# Substitutions in a minibinder against a SpoVT-AbrB domain protein

A phenylalanine on a loop of the target, a SpoVT-AbrB domain-containing protein from Bacteroidota, lay against the turn and second helix of a 68-residue minibinder. Nearby, the target's strands presented both basic and hydrophobic side chains to the binder's first helix.

The target sequence, possibly a single domain of the protein: MKIRIKGNSLRYRLTKSDVAKLGSEGFLEERSGFVGKTLVYAIETINGDVLSADYIGDRIVLSIPKTMVDELNNTERVGFNDLNGPVSLLIEKDFTCLDNVEEDQSDNFPNPSLNK

The starting binder: NHFISPEDKEIIEELEEIIDEIESIVNPLYVELVKLPATDEKAKKLIEIIQALEKIQSMLEKIIEELQ

Predicted structure:
Amino acid sequence: MKIRIKGNSLRYRLTKSDVAKLGSEGFLEERSGFVGKTLVYAIETINGDVLSADYIGDRIVLSIPKTMVDELNNTERVGFNDLNGPVSLLIEKDFTCLDNVEEDQSDNFPNPSLNK
Amino acid sequence: NHFISPEDKEIIEELEEIIDEIESIVNPLYVELVKLPATDEKAKKLIEIIQALEKIQSMLEKIIEELQ
């Protein structure tokens, strides 16, 4: 799972295993260990209809409706956004890059521009 | 590098402007993309365009880092 924060925007990218785990367990989190402090970035499934995010203590949490998680698991839909909240939100499937990259992409979604 | 020549500072500023323009193009494309199924022909083209632009942005950021 990857996050990007730029200005007043927050983006999550989910691999195949990330989307599956979110569907089966209802949450994901990763940790970044700084000196004297740990940042946690997480996703939790909620019973609602609005994508939202909060920053409480050292924890960034994206709250995603179960219906959206089910759609990510059961369809080819790329992702979701919400531009109406205090922070612009985007969650998407992490597709393989068409060019050479340094990172392992074996858990990424196949790039739909290639013969899949 | 704590000293940046006036020539290199001007180059860095121009590259930063190009990066800002790339982001202004890419952000609306992401908004359109996430609404689509990955099998949609428009989605395939948007992914290709976004990945190409983000690669160019990464190359420009690396050049800026090297000039500093």

Every structure and every effect on binding described here came from a computational model, and none was measured.

## Glutamate 23 to isoleucine

Glu23, on the binder's first helix, formed salt bridges with target Arg4 and Lys6. With isoleucine there, the variant was predicted to bind more weakly. Ile23 still touched Lys6, and binder Asp20 picked up a salt bridge to that lysine, but this apparently did not make up for the missing carboxylate.

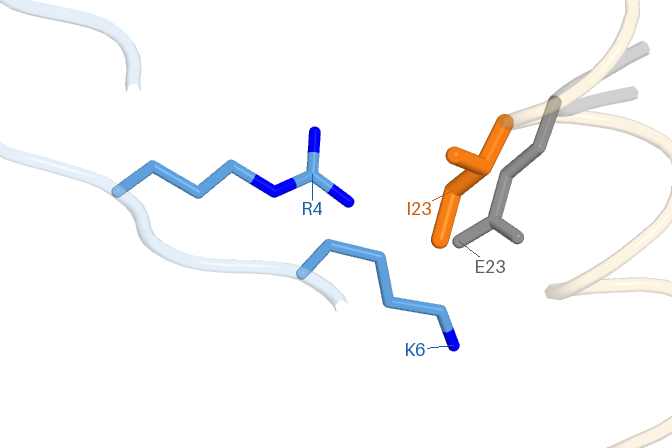
Glutamate 23 to isoleucine, with the old side chain in gray, the new one in orange, and target Arg4 and Lys6 in blue. Dashes in these pictures mark polar contacts in a single prediction; only those that persist from model to model count as bonds in the text.

## Glutamate 23 to lysine and isoleucine 47 to alanine

This variant reversed the charge at position 23 and shortened Ile47, which rested against target Phe95 and Pro112 from the second helix. It came out far behind in the prediction and could not be placed reliably on the target. Repulsion from target Arg4 and Lys6 and lost hydrophobic contact were both plausible causes.

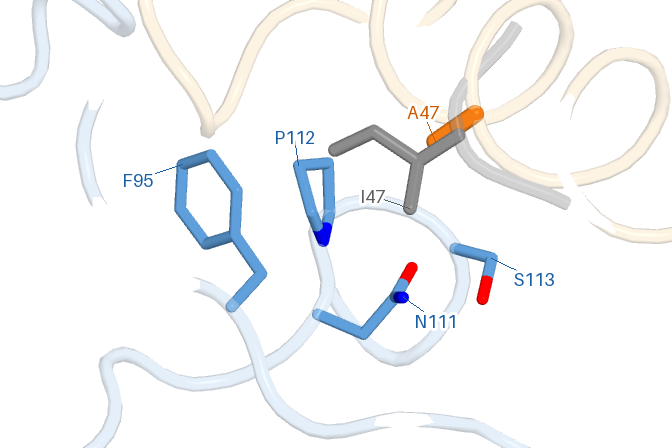
Isoleucine 47 to alanine, beside target Phe95 and Pro112.

## Glutamate 23 to asparagine and leucine 36 to tyrosine

A neutral amide replaced the salt-bridging Glu23, and an aromatic ring replaced Leu36, a loop residue whose backbone hydrogen-bonded to that of target Val78. The pair was expected to reduce affinity sharply. No dependable complex emerged, so lost charge pairing could not be distinguished from a disturbed loop.

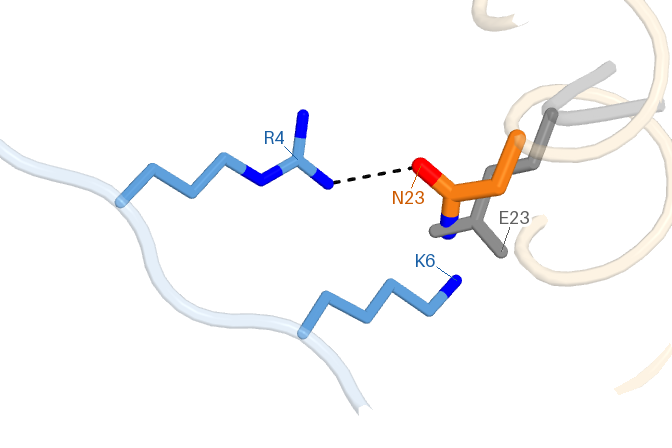
Glutamate 23 to asparagine, facing target Arg4 and Lys6.

## Lysine 35 to serine and glutamine 51 to methionine

Binder Lys35 only grazed target Arg77 and Asn81, whereas Gln51 hydrogen-bonded to target Asn111 and the backbone of Thr96 and Leu98. Replacing both was predicted to weaken binding greatly, and the binder's position became uncertain. Methionine cannot reproduce an amide's hydrogen bonds, a likely cost, although the serine may have contributed.

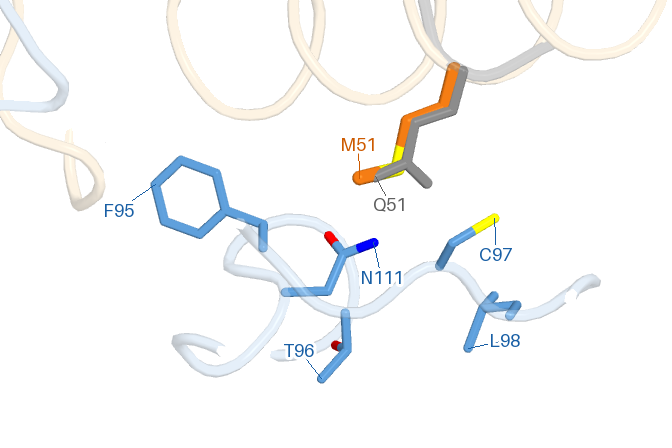
Glutamine 51 to methionine, near target Thr96, Leu98 and Asn111.

## Leucine 33 to proline and lysine 35 to methionine

Near the end of the first helix, Leu33 leaned on target Val78, while Lys35 lay at the fringe of the interface. This variant fell far behind the starting design in the prediction, with no trustworthy arrangement to inspect. Proline lacks the backbone hydrogen that a helix needs and may have distorted this turn, but its effect was not isolated.

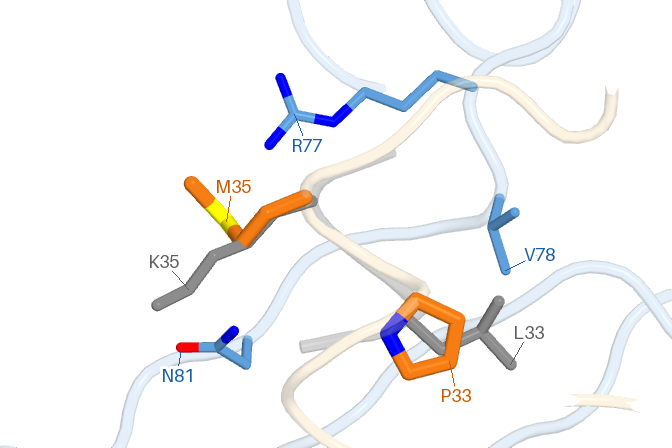
Leucine 33 to proline and lysine 35 to methionine, with target Arg77, Val78 and Asn81.

## Leucine 33 to asparagine and lysine 44 to valine

Leu33, the partner of target Val78, changed together with Lys44 of the second helix. That lysine touched target Pro112, made a backbone hydrogen bond to Ser113 and sat near the like-charged Lys116. Much weaker binding was predicted, without a well-defined complex. A polar group beside Val78, or a β-branched residue within a helix, could each have been responsible.

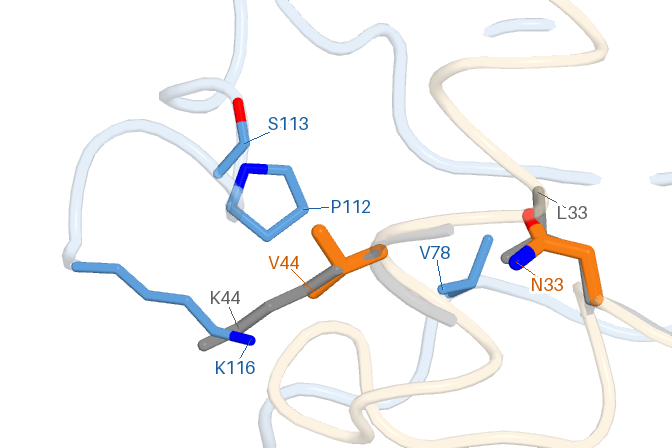
Leucine 33 to asparagine and lysine 44 to valine, with target Val78, Pro112, Ser113 and Lys116.

## Leucine 33 to tryptophan and alanine 38 to histidine

Larger rings replaced Leu33, beside target Val78, and Ala38 in the binder's loop. The alanine had nestled against target Phe95 and Pro112 and shared a backbone hydrogen bond with Glu76. Predicted affinity dropped steeply, and the docking was unreliable. Crowding at either position was a reasonable guess.

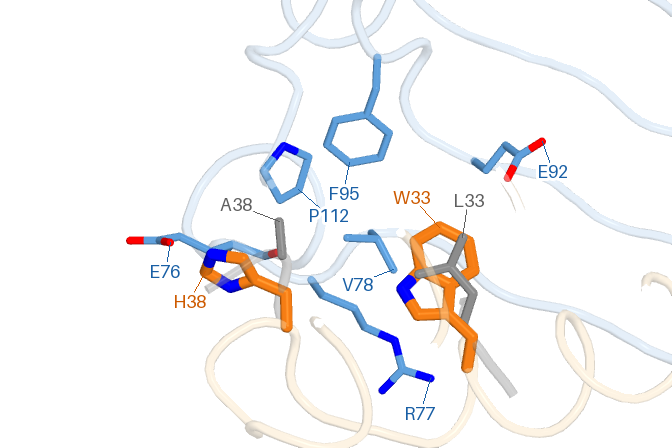
Leucine 33 to tryptophan and alanine 38 to histidine, among target Glu76, Val78, Phe95 and Pro112.

## Lysine 44 to tyrosine

Here Lys44, next to target Pro112 and Ser113, was changed alone. The variant was predicted to bind far more weakly. It gave no reliable contacts to explain why, though a rigid ring may have fitted less well than a flexible chain. Removing the positive charge near target Lys116 was evidently not enough to help.

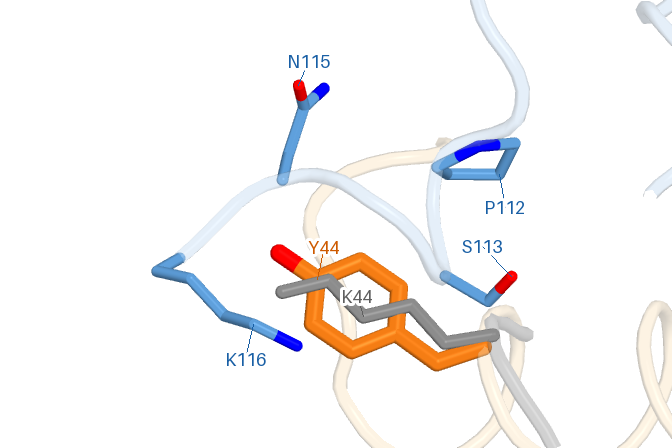
Lysine 44 to tyrosine, alongside target Pro112, Ser113, Asn115 and Lys116.

## Proline 37 to asparagine and glutamate 66 to lysine

Pro37 in the binder's loop touched target Glu76, while Glu66, late in the second helix, had no lasting contact with the target. This variant came out ahead in the prediction and replaced the starting sequence as the best design so far.

Asn37 kept the Glu76 contact and added a hydrogen bond to the backbone of target Arg77. Unlike proline, asparagine can donate hydrogen bonds, which may have secured the loop. Lys66 made no steady contact either, but this variant could not separate the two substitutions.

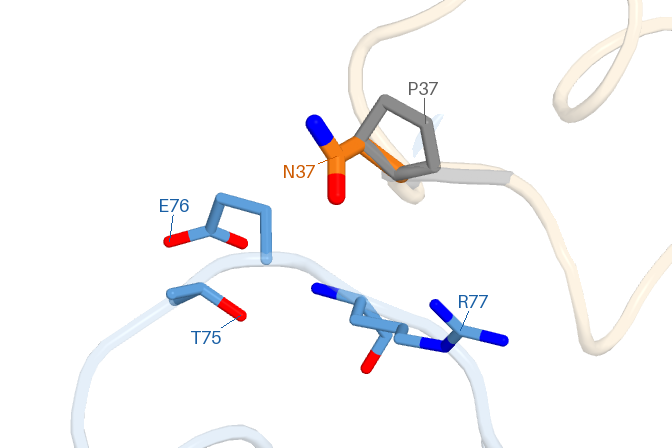
Proline 37 to asparagine, beside target Thr75, Glu76 and Arg77.

## Leucine 33 to tyrosine and valine 34 to serine

Leu33 touched target Val78, and its neighbor Val34 sat among target Gly79, Phe80, Asn81 and Leu90. The substitutions were expected to reduce affinity and were not kept.

Tyr33 reached target Phe95 as well as Val78. Ser34 retained the backbone hydrogen bond to Gly79 and bonded to Asn81, but no longer touched Phe80 or Leu90. Binder Tyr30 also lost its hydrogen bond to target Arg11, and binder Ile47 its contact with Phe95. The new interactions probably failed to repay these losses.

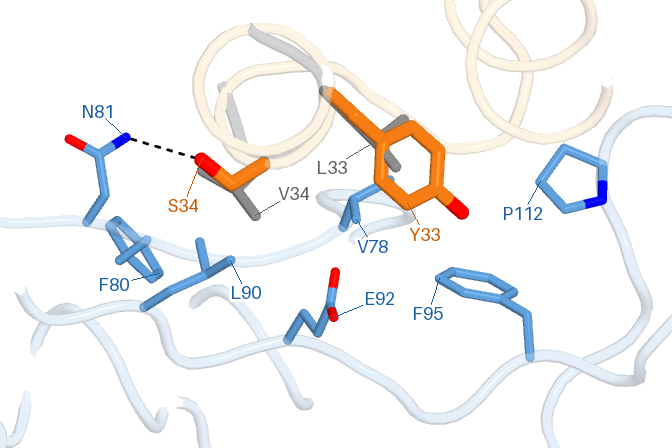
Leucine 33 to tyrosine and valine 34 to serine, with target Val78, Phe80, Asn81, Leu90 and Phe95.

## Tyrosine 30 to aspartate

Tyr30, on the first helix, hydrogen-bonded to target Arg11 and Arg13 and lay against Arg11, Leu90 and Glu92. Aspartate was predicted to strengthen binding, and it joined Asn37 and Lys66 in the best design so far.

Asp30 formed salt bridges with the arginines and still touched Leu90, while binder Val31 and Val34 gained contact with target Leu90 and Glu92, respectively. Charge pairing seemingly outweighed the nearby negative charge of Glu92 and the loss of a hydrogen bond from binder Gln51 to target Leu98.

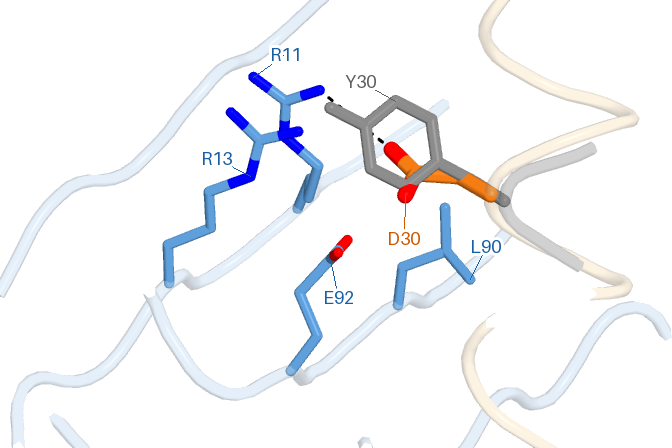
Tyrosine 30 to aspartate, facing target Arg11, Arg13, Leu90 and Glu92.

## Glutamate 48 to lysine and lysine 66 to aspartate

Two charges on the second helix were reversed. Glu48 had touched target Leu98 and hydrogen-bonded to Ser113, and Lys66 had no regular partner. The variant came out about level in the prediction and was not carried forward. Lys48 kept only the Leu98 contact, suggesting that the Ser113 bond mattered little, unless the substitutions offset each other.

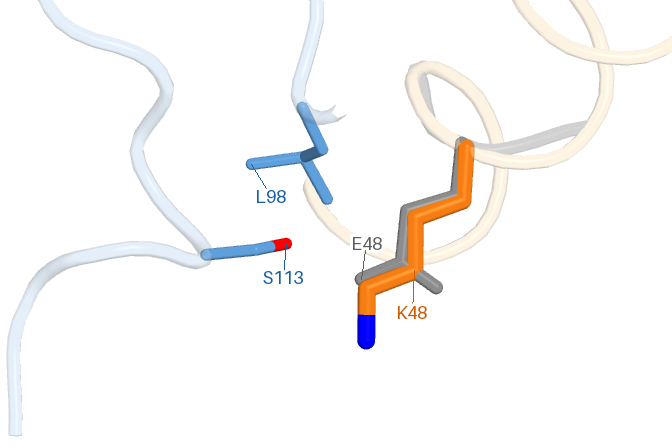
Glutamate 48 to lysine, next to target Leu98 and Ser113.

## Isoleucine 47 to threonine and glutamine 51 to histidine

Ile47 lay against target Phe95 and Pro112, while Gln51 now touched target Cys97 and hydrogen-bonded to Asn111 and the Thr96 backbone. The variant was predicted to bind more weakly than the best design so far.

Thr47 lost contact with Phe95. His51 reached that ring and kept the Asn111 bond, but gave up the bond to Thr96. Reduced hydrophobic cover or the missing backbone bond could explain the result, as could hydrogen bonds lost elsewhere, to target Asn81 and Ser113.

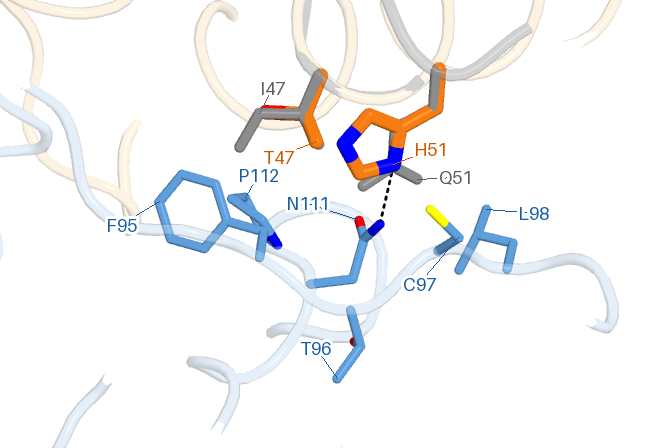
Isoleucine 47 to threonine and glutamine 51 to histidine, with target Phe95, Thr96, Cys97, Asn111 and Pro112.

## Glutamate 23 to aspartate and asparagine 27 to phenylalanine

Glu23 still paired with target Arg4 and Lys6, and Asn27, one helical turn along, only brushed target Leu90. Together the substitutions were expected to enhance affinity, and both entered the best design so far.

Asp23 preserved the salt bridges with a shorter side chain. Phe27 spread over target Ser88 and Leu90, while binder Val31 lost its Leu90 contact. Covering more of this strand with an aromatic ring was a plausible gain, though neither substitution was tested alone.

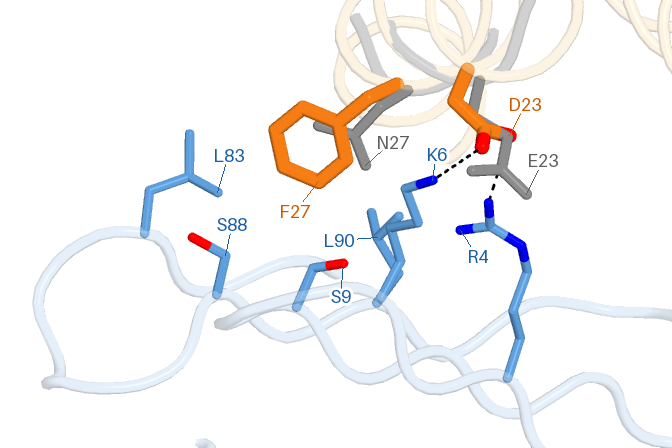
Glutamate 23 to aspartate and asparagine 27 to phenylalanine, with target Arg4, Lys6, Ser88 and Leu90.

## Aspartate 30 to glutamine

Asp30 paired with target Arg11 and Arg13, close to the like-charged Glu92. The glutamine variant came out behind in the prediction. Gln30 touched Leu90 but engaged neither arginine, supporting the inference that attraction to them was worth more than relief from Glu92.

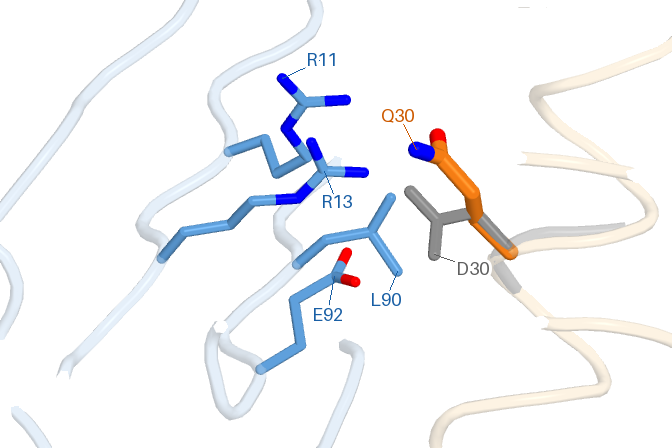
Aspartate 30 to glutamine, near target Arg11, Arg13, Leu90 and Glu92.

## Valine 34 to tyrosine

Val34 shared a backbone hydrogen bond with target Gly79 and was surrounded by Phe80, Asn81, Leu90 and Glu92. Tyrosine was predicted to weaken binding severely, leaving no credible placement of the binder. The ring was probably too large for the space that valine had filled.

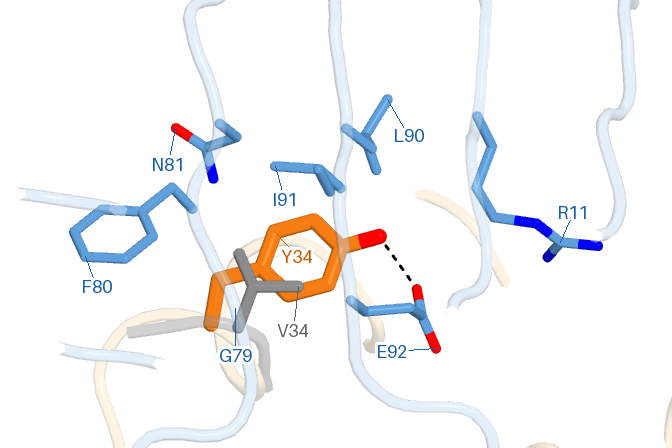
Valine 34 to tyrosine, among target Gly79, Phe80, Asn81, Leu90 and Glu92.

## The resulting design and the target's preferences

The best design overall combined glutamate 23 to aspartate, asparagine 27 to phenylalanine, tyrosine 30 to aspartate, proline 37 to asparagine and glutamate 66 to lysine. It was predicted to bind far more tightly than the starting binder, with a confidently modelled interface.

Its sequence: NHFISPEDKEIIEELEEIIDEIDSIVFPLDVELVKLNATDEKAKKLIEIIQALEKIQSMLEKIIEKLQ

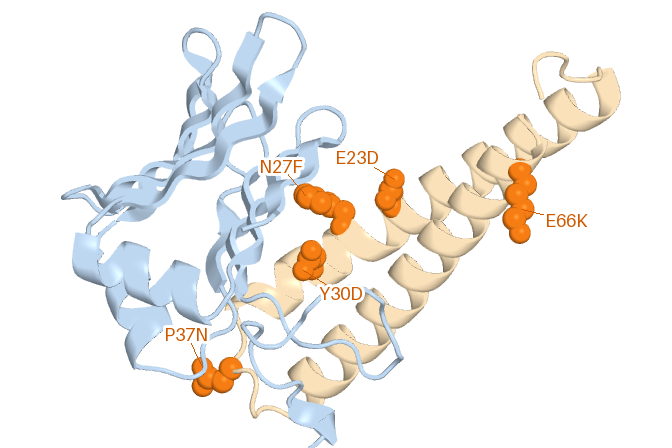
The whole final complex, with the target in pale blue, the binder in pale orange and the side chains that differ from the start as orange spheres.

The predictions favored acidic side chains opposite the target's basic strands: binder Asp23 against Arg4 and Lys6, supported by Asp20, and binder Asp30 and Glu54 against Arg11 and Arg13. Over target Leu90, they favored a compact valine at position 34 and, in combination with Asp23, an aromatic ring at 27. The preferred binder loop hydrogen-bonded along the target backbone from Glu76 to Val78, with asparagine at 37.

They also favored retaining hydrophobic Leu33 and Ile47 against target Val78 and Phe95, flexible Lys44 beside target Pro112, and the amide of Gln51 at the target's loop backbone, although of these only Lys44 was changed alone. Binder positions 48 and 66 appeared tolerant of charge reversal. The predictions disfavored variants that removed the acid at 23 or 30, put tyrosine at 34 or 44, or carried proline near the end of the first helix.